Substitutions in a nanobody against a DUF4176 domain-containing protein

Target, a DUF4176 domain-containing protein from Eubacteriales (possibly one domain of it): MANIHFCPLGSIVILNDSDRKFVVMARGLNVRRHNKVFFFDYGGVPYPEGLTGDQMMYFNHNGIKKIVFRGYEDKDDKTIQDALNRFLAEHPNIERADAQNW

Starting nanobody (VHH): QVQLQESGGGLVQAGGSLRLSCAASGSKRNIIRGGWYRQAPGKQRELVAVILLILWYYADSVKGRFTISRDNAKNTVYLQMDSLRPEDTAVYYCNAEFLRGTLVEYWGQGTQVTVSS

The predicted pose of the binder on its target:
């Protein structure tokens, strides 16, 4: 599996099925739904509202229509991105969510 | 200097529960990756569970019975072990990685878990 070039934290994106903007708040998530656990590339909150409750929007890299703003990147961001990609490579049987069927 | 201190091991009957703790000292930063590994006599060390940030993974042999978690205020990683079986008997090792320029890995010394029939 090819490495994911994750958007930096704080990136603002527009998703394929929406004209709303979301702020990337998390990268690499397990989300439980009933008796199944699904991996998502991202968790985000609406822009400009931010947190308005306890729910995030979960989405995958291939569900991003447009990156409106790329967040801050440095050596520490790269180290975390490498750790996330190492985790995915070490656990190739992890169940990923279908963008349309989760 | 970062040190990992494991606790919570012991002897328990099959079907019982134990909670292992792995407390990190000597670092002001949160654990980036925490893991539990185990080694039974005559066997290779195997991954039991890992937590990376908020992402987690379990070995198939422990899914549904074991839960990894963390408490950032205490810089501690836990392994809750329920429905224990004799085949869970092993020395359990804590592993943690911290961000110090790169990810730096540390290991605990291990704690014995013995599950009797």

The site has a helical part, including target Asp76, Thr79, Ile80, Ala83, Leu84, Arg86 and Phe87, followed by His91 and Ile94 in a loop. Strands contribute target Leu29, Asn30, Val37 and Phe39, next to loop residue Gly28. The binder's CDR2 spans both parts, while CDR1 and CDR3 meet the helical one.

All structures and binding outcomes here are computed, and none has been measured. Residues are numbered sequentially along each chain, without an antibody numbering scheme. Every substitution is in the binder and is made on the template, the best design so far.

Step 1. Trp56Ala removes a CDR2 indole that rests against target Asn30 and Val37, at a residue also linked to Asn30 by a backbone hydrogen bond. Predicted affinity decreases sharply. The variant cannot be placed on the target with confidence, so its contacts are unknown. The broad ring probably helps anchor CDR2 on the strands.

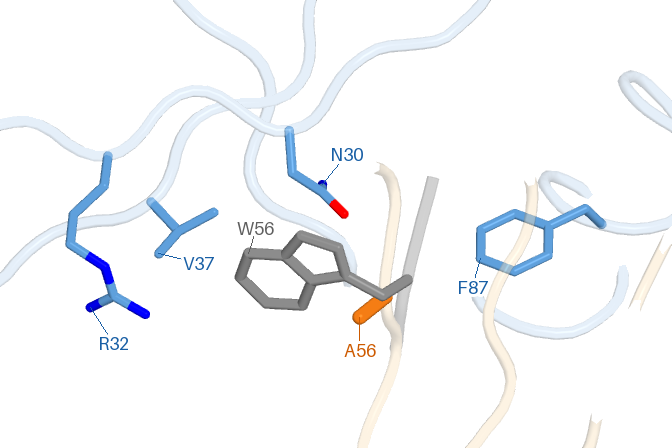
Trp56Ala laid onto the template's pose, with the old side chain gray, the new one orange and target Asn30, Arg32, Val37 and Phe87 blue. Here and below, any dashes link polar atoms that lie close in one sampled model; the text goes by what most predictions agree on, which may be fewer bonds.

Step 2. Leu55Phe enlarges a CDR2 side chain that sits among target Gly28, Leu29, Phe39 and Phe87. The variant is far inferior by the score. No reliable pose emerges, and a likely reason is that the rigid phenyl ring needs more room than this pocket offers.

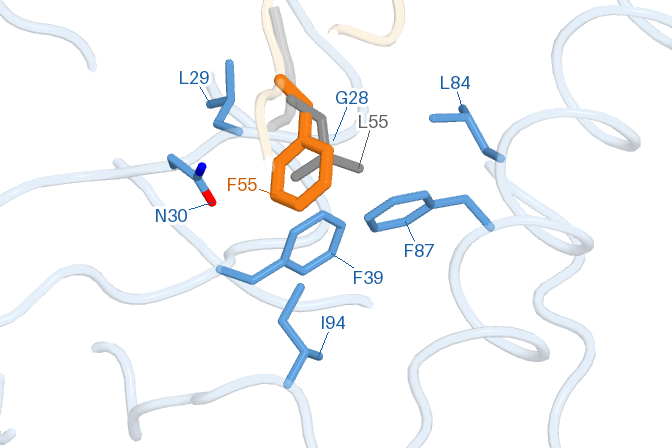
Leu55Phe among target Gly28, Leu29, Phe39 and Phe87.

Step 3. Tyr57His changes the CDR2 ring lying against target Phe87 and His91. Predicted affinity is essentially unchanged, and the template stays. Histidine keeps both contacts and hydrogen-bonds to His91, which may just compensate for its smaller surface.

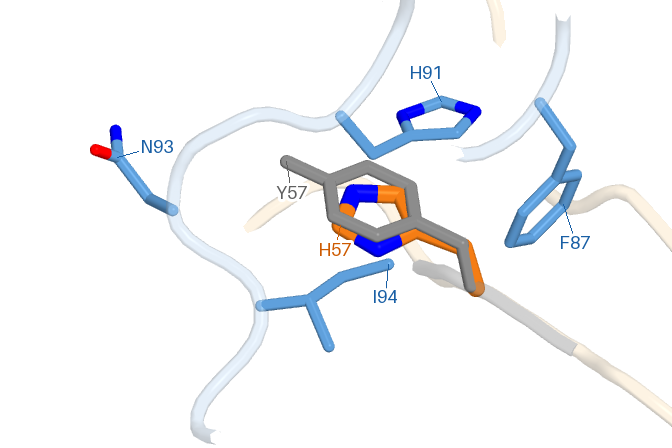
Tyr57His beside target Phe87 and His91.

Step 4. Leu52Val shortens a CDR2 side chain in contact with target Ala83, Leu84 and Phe87. This design is predicted to bind much more weakly. Valine still meets Ala83 and Phe87 but loses Leu84, suggesting that leucine's reach matters on this hydrophobic face.

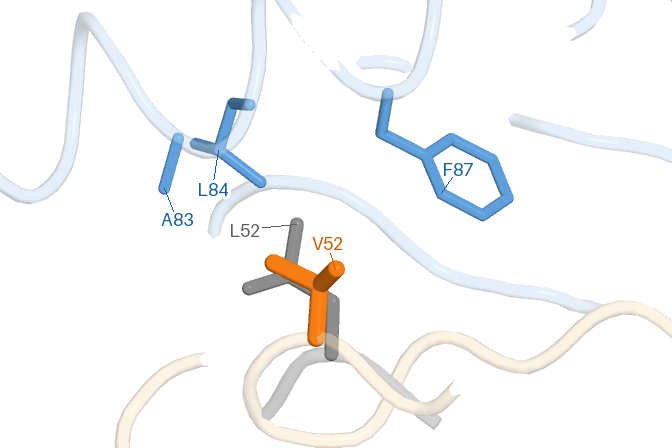
Leu52Val facing target Ala83, Leu84 and Phe87.

Step 5. Val50Phe + Tyr57His + Glu97Asp alters CDR2 and CDR3. Binder Val50 grazes target Phe87 and His91, Tyr57 leans on the same pair, and Glu97 forms a salt bridge with target Arg86. Predicted affinity decreases greatly, and the model finds no dependable pose. Since Tyr57His alone is neutral, suspicion falls on the bulk at 50 or the shorter acid at 97, though neither is isolated.

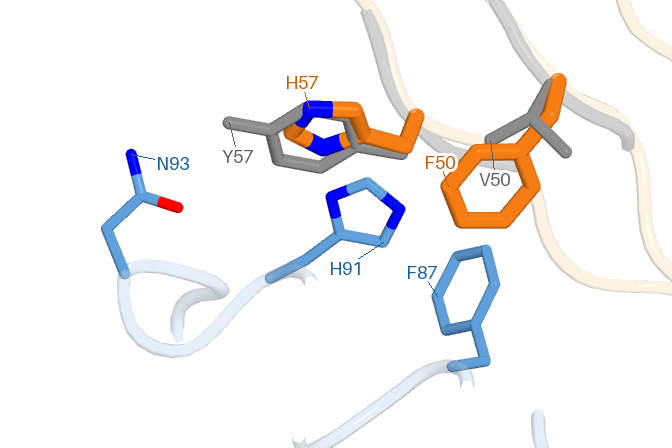
Tyr57His and Val50Phe laid onto the template's pose, near target Phe87 and His91.

Step 6. Leu103His puts a polar ring in place of a CDR3 leucine that touches target Thr79. The two designs are level by the score, so leucine remains. Histidine instead lies against target Arg86 and hydrogen-bonds to it. Binder Arg29 gains a salt bridge to target Asp76, binder Leu53 and Leu99 reach target Ile80, and binder Arg33 no longer sits close to the like charge of Arg86. These apparently favorable changes leave the flat result unexplained.

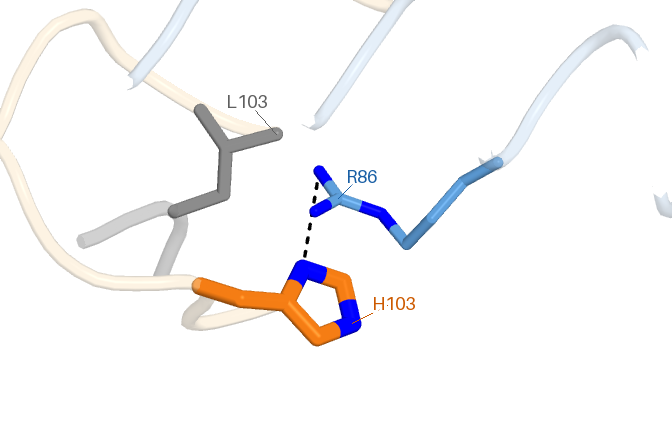
Leu103His near target Arg86, with the template laid onto the new pose.

Step 7. Tyr57Leu replaces the ring against target Phe87 and His91 with an aliphatic side chain. The variant is predicted to bind worse. Leucine touches the same residues, so the contacts do not explain the loss; its shape may simply fit less well.

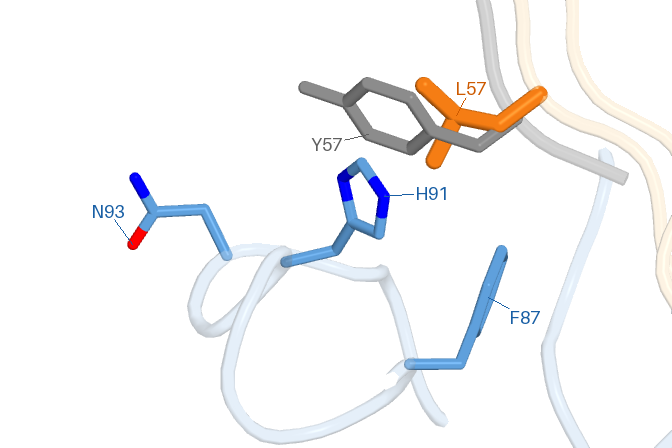
Tyr57Leu next to target Phe87 and His91.

Step 8. Leu55Ala trims the side chain lying among target Gly28, Leu29, Phe39 and Phe87. Predicted affinity increases, and this becomes the template. Alanine keeps all but the Gly28 contact, and binder Tyr57 now reaches target Ile94. Together with step 2, this suggests a tight pocket where a small residue lets CDR2 settle more comfortably.

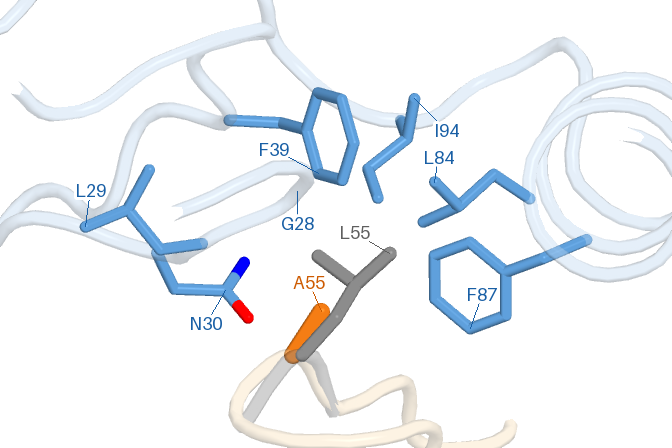
Leu55Ala with target Gly28, Leu29, Phe39, Phe87 and Ile94.

Step 9. Ile32Asn introduces an amide where CDR1 meets target Ile80. The design is predicted to bind far worse, and its placement on the target is uncertain. Asparagine probably pays to shed water here without finding a hydrogen-bond partner on the nonpolar Ile80 side chain.

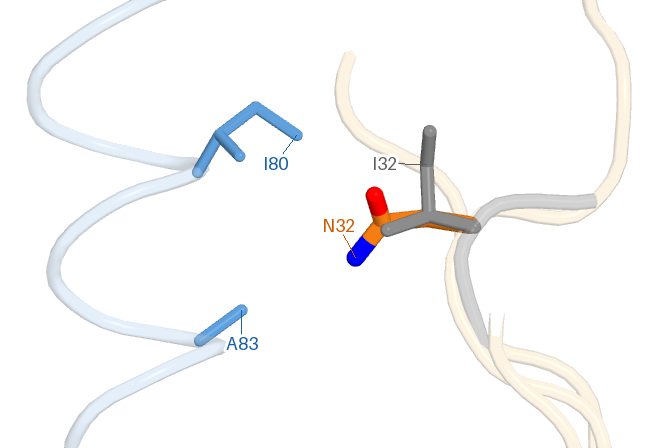
Ile32Asn laid onto the template's pose, by target Ile80 and Ala83.

Step 10. Ile54Asn makes the same exchange in CDR2, at a residue resting on target Leu29. The variant is predicted to bind more tightly and is carried forward. Asn54 keeps that contact, and its backbone now hydrogen-bonds to the backbone of target Gly28 and Asn30, although binder Tyr57 loses target Ile94. Removing a beta-branched side chain may let the main chain align with the target strand.

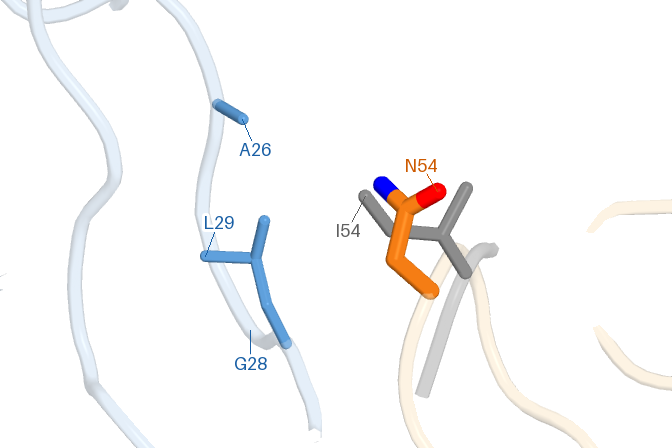
Ile54Asn alongside target Ala26, Gly28 and Leu29.

Step 11. Arg33Leu + Leu52Val + Asn54Tyr changes a CDR1 charge near target Arg86, the leucine on target Ala83, Leu84 and Phe87, and the backbone-paired residue on target Leu29. The combination is inferior by the score. Leu33 only brushes Arg86, and Val52 retains just Phe87. Tyr54 keeps Leu29 and the backbone bonds while adding target Ala26. Given step 4, Leu52Val is the likeliest cause.

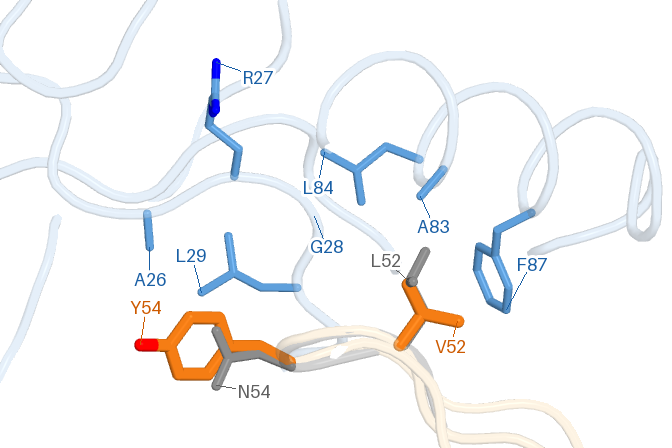
Asn54Tyr and Leu52Val with target Ala26, Leu29, Ala83, Leu84 and Phe87.

Step 12. Tyr57Val + Tyr58Asp + Arg100Glu replaces the ring on target Phe87 and His91 and places acids at CDR2 and CDR3 positions that lack stable contacts. The result is superior by the score, and all three substitutions enter the template. Val57 holds both contacts and adds target Ile94, while neither acid engages the target steadily. Either the valine's fit or the more negative charge could be responsible.

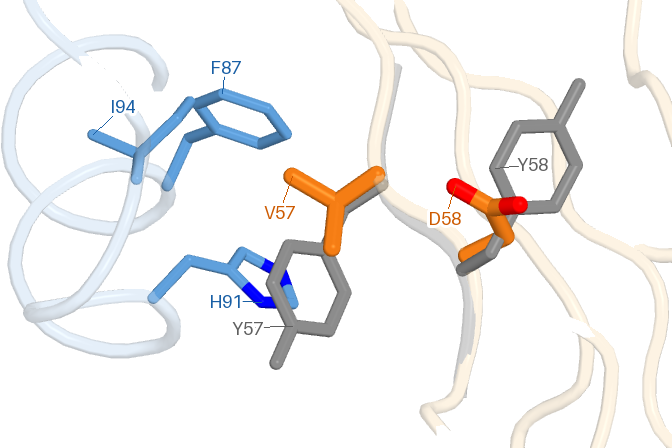
Tyr57Val and Tyr58Asp, shown with target Phe87, His91 and Ile94.

Step 13. Asn30Pro + Ala55Ile + Val57Tyr involves the binder's own Asn30, a CDR1 residue without a lasting contact. Ala55 touches target Leu29, Phe39 and Phe87, and Val57 touches target Phe87, His91 and Ile94. Predicted affinity decreases. Pro30 stays unengaged, Ile55 trades target Leu29 for Gly28, Tyr57 misses Ile94, and binder Asn54 loses its backbone bond to Gly28. Renewed crowding at 55 would fit the earlier steps, but the other substitutions may contribute.

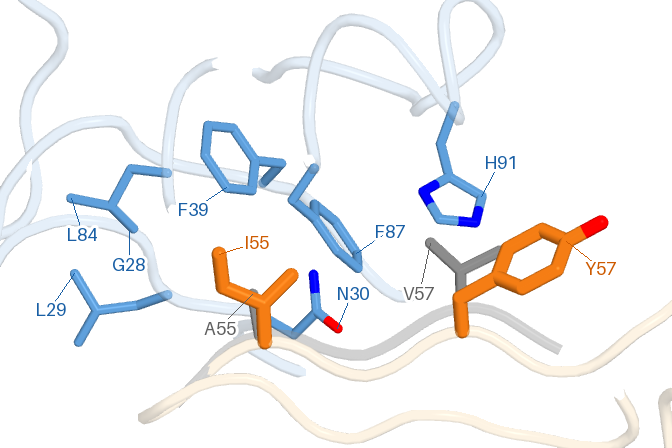
Ala55Ile and Val57Tyr amid target Gly28, Leu29, Phe39, Phe87 and His91.

Step 14. Arg29Ile removes a CDR1 charge that only skims target Asp76. Predicted binding hardly moves, and the template is kept. Isoleucine has no persistent contact, suggesting that this position contributes little in the current pose.

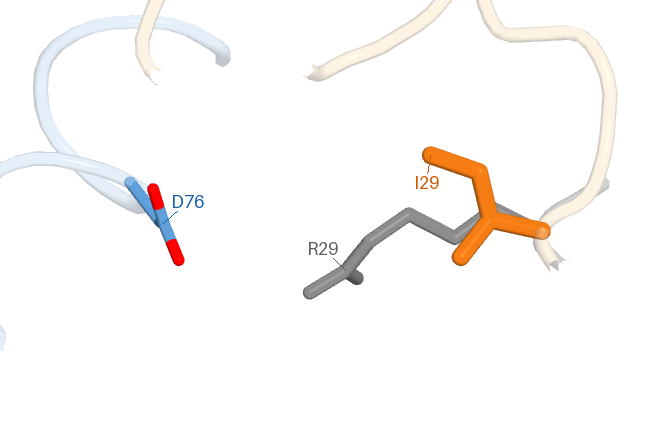
Arg29Ile, shown with target Asp76.

Step 15. Ala55Ser + Glu97Asn + Gly101Asn affects the alanine among target Leu29, Phe39 and Phe87, the salt bridge to target Arg86, and a CDR3 glycine grazing target Lys75 and Thr79. The variant is predicted to bind more weakly. Ser55 keeps alanine's neighbors, but neither new asparagine holds a contact. Binder Asn54 loses its bond to target Gly28, and binder Arg33 is no longer near Arg86. Binder Thr102 replaces Leu103 on Thr79, and binder Leu99 gains target Ile80. The missing salt bridge and a hydroxyl in a nonpolar pocket are both plausible costs.

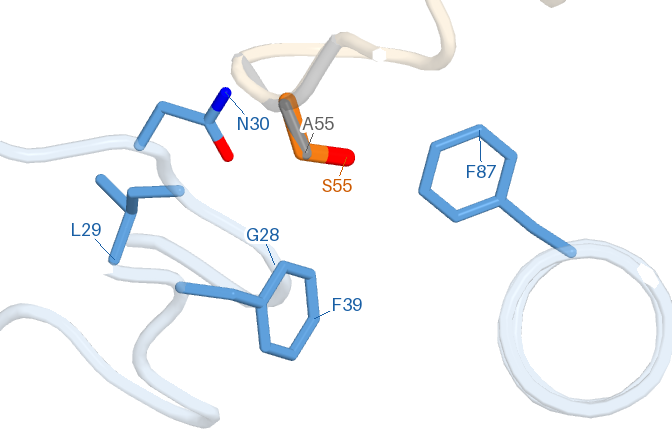
Ala55Ser among target Gly28, Leu29, Phe39 and Phe87.

Step 16. Thr102Arg places a long, charged side chain at a CDR3 position in marginal contact with target Thr79. By the score it is about equal to the template and is not adopted. Arginine touches Thr79 just as lightly, so its extra length probably lies in solvent.

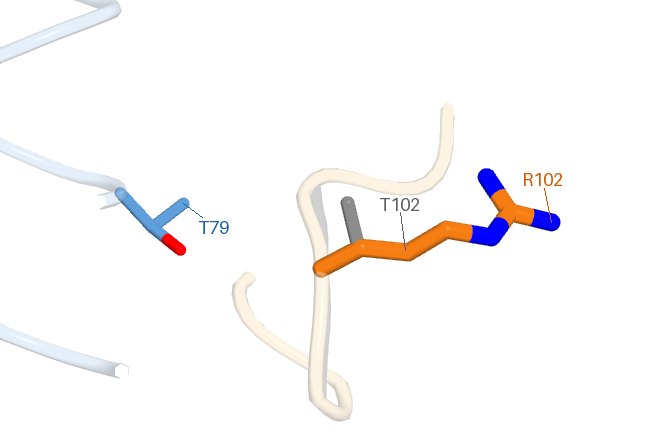
Thr102Arg near target Thr79.

Step 17. Ile32Val takes a methyl group from the CDR1 side chain on target Ile80. Predicted affinity holds steady, and isoleucine stays. Valine preserves the contact. Read alongside step 9, this implies that nonpolar character matters more here than exact length.

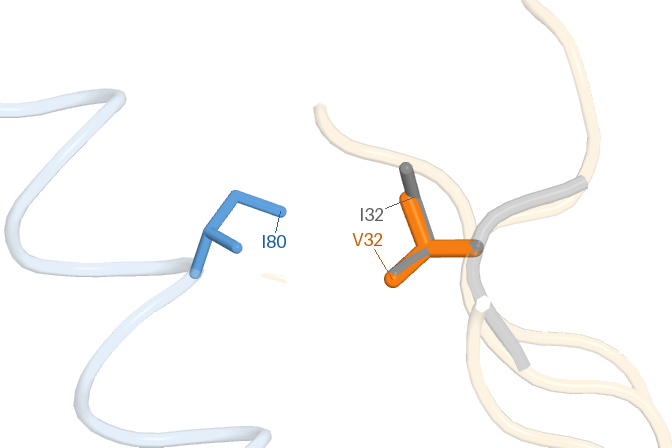
Ile32Val against target Ile80.

Step 18. Leu53Trp + Val57His + Glu97Tyr puts rings in place of a CDR2 leucine on target Leu84, the valine on target Phe87, His91 and Ile94, and the acid paired with target Arg86. The design is predicted to bind much worse. Trp53 shifts to target Ile80, His57 hydrogen-bonds to His91 but loses Ile94, and Tyr97 meets Arg86 through packing and a hydrogen bond. Binder Val50 gains target Phe87, but binder Leu52, Asn54 and Trp56 lose target Ala83, Gly28 and Val37, respectively. Added bulk may displace CDR2, an effect that cannot be separated from the loss of the salt bridge.

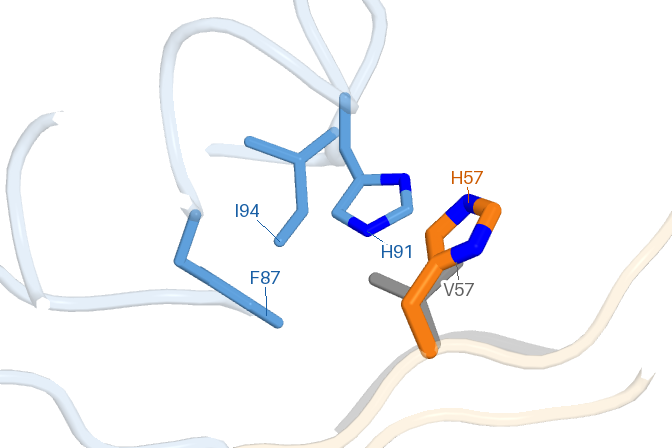
Val57His beside target Phe87, His91 and Ile94.

Step 19. Arg29Asn + Trp56Ser + Leu99Thr replaces the arginine skimming target Asp76, the indole on target Asn30 and Val37, and a CDR3 leucine against target Asp76 and Thr79. Predicted affinity decreases steeply, with no trustworthy pose to inspect. Step 1 suggests that losing the indole could be enough, leaving the effect of Leu99Thr unresolved.

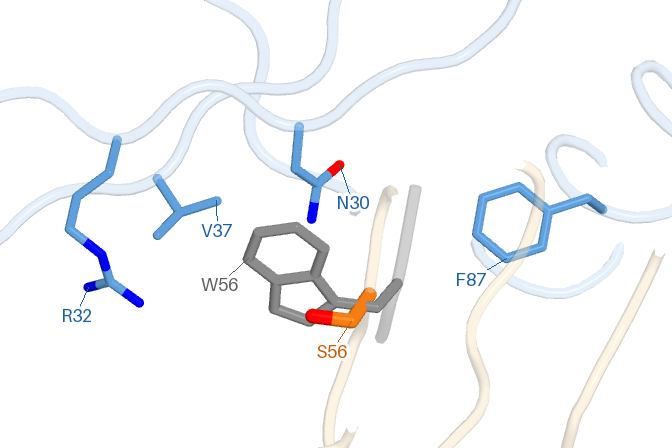
Trp56Ser laid onto the template's pose, with target Asn30, Arg32, Val37 and Phe87.

The best design is the template from step 12, carrying Ile54Asn + Leu55Ala + Tyr57Val + Tyr58Asp + Arg100Glu. It is far superior to the starting nanobody by the score, and its interface is predicted with confidence.

Final nanobody: QVQLQESGGGLVQAGGSLRLSCAASGSKRNIIRGGWYRQAPGKQRELVAVILLNAWVDADSVKGRFTISRDNAKNTVYLQMDSLRPEDTAVYYCNAEFLEGTLVEYWGQGTQVTVSS

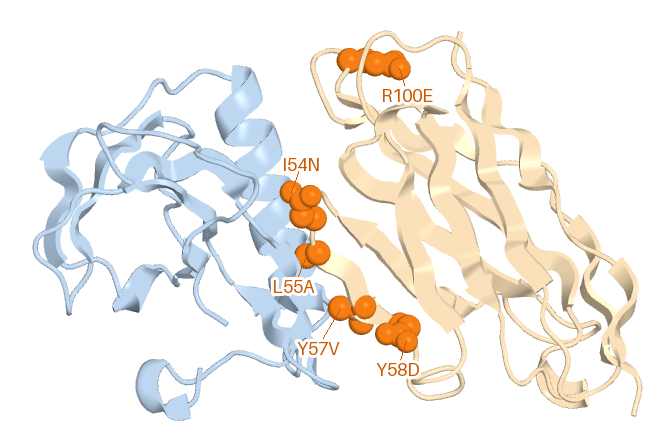
The whole final complex, with the target pale blue, the binder pale orange and side chains that differ from the start as orange spheres.

Against this target, the predictions favor a binder whose CDR2 fits closely between the helical face and the strands. Binder position 52 does best with leucine's reach to target Ala83, Leu84 and Phe87, and position 56 with tryptophan over target Asn30 and Val37. Between them, they favor a small nonpolar alanine at 55 and a residue at 54, such as asparagine, that permits backbone pairing with target Gly28 and Asn30. Valine at 57 covers target Phe87, His91 and Ile94, although its benefit appears only together with the acids at 58 and 100.

Outside CDR2, the predictions favor isoleucine or valine at binder position 32, against target Ile80. They also support keeping Glu97 opposite target Arg86, on evidence from combined substitutions only. Binder positions 29, 102 and 103 tolerate the single substitutions tried. The changes to avoid are a bulky residue at 55, a small one at 56, a shorter one at 52, leucine at 57 and a polar one at 32. A new side-chain hydrogen bond is not in itself enough to raise predicted affinity.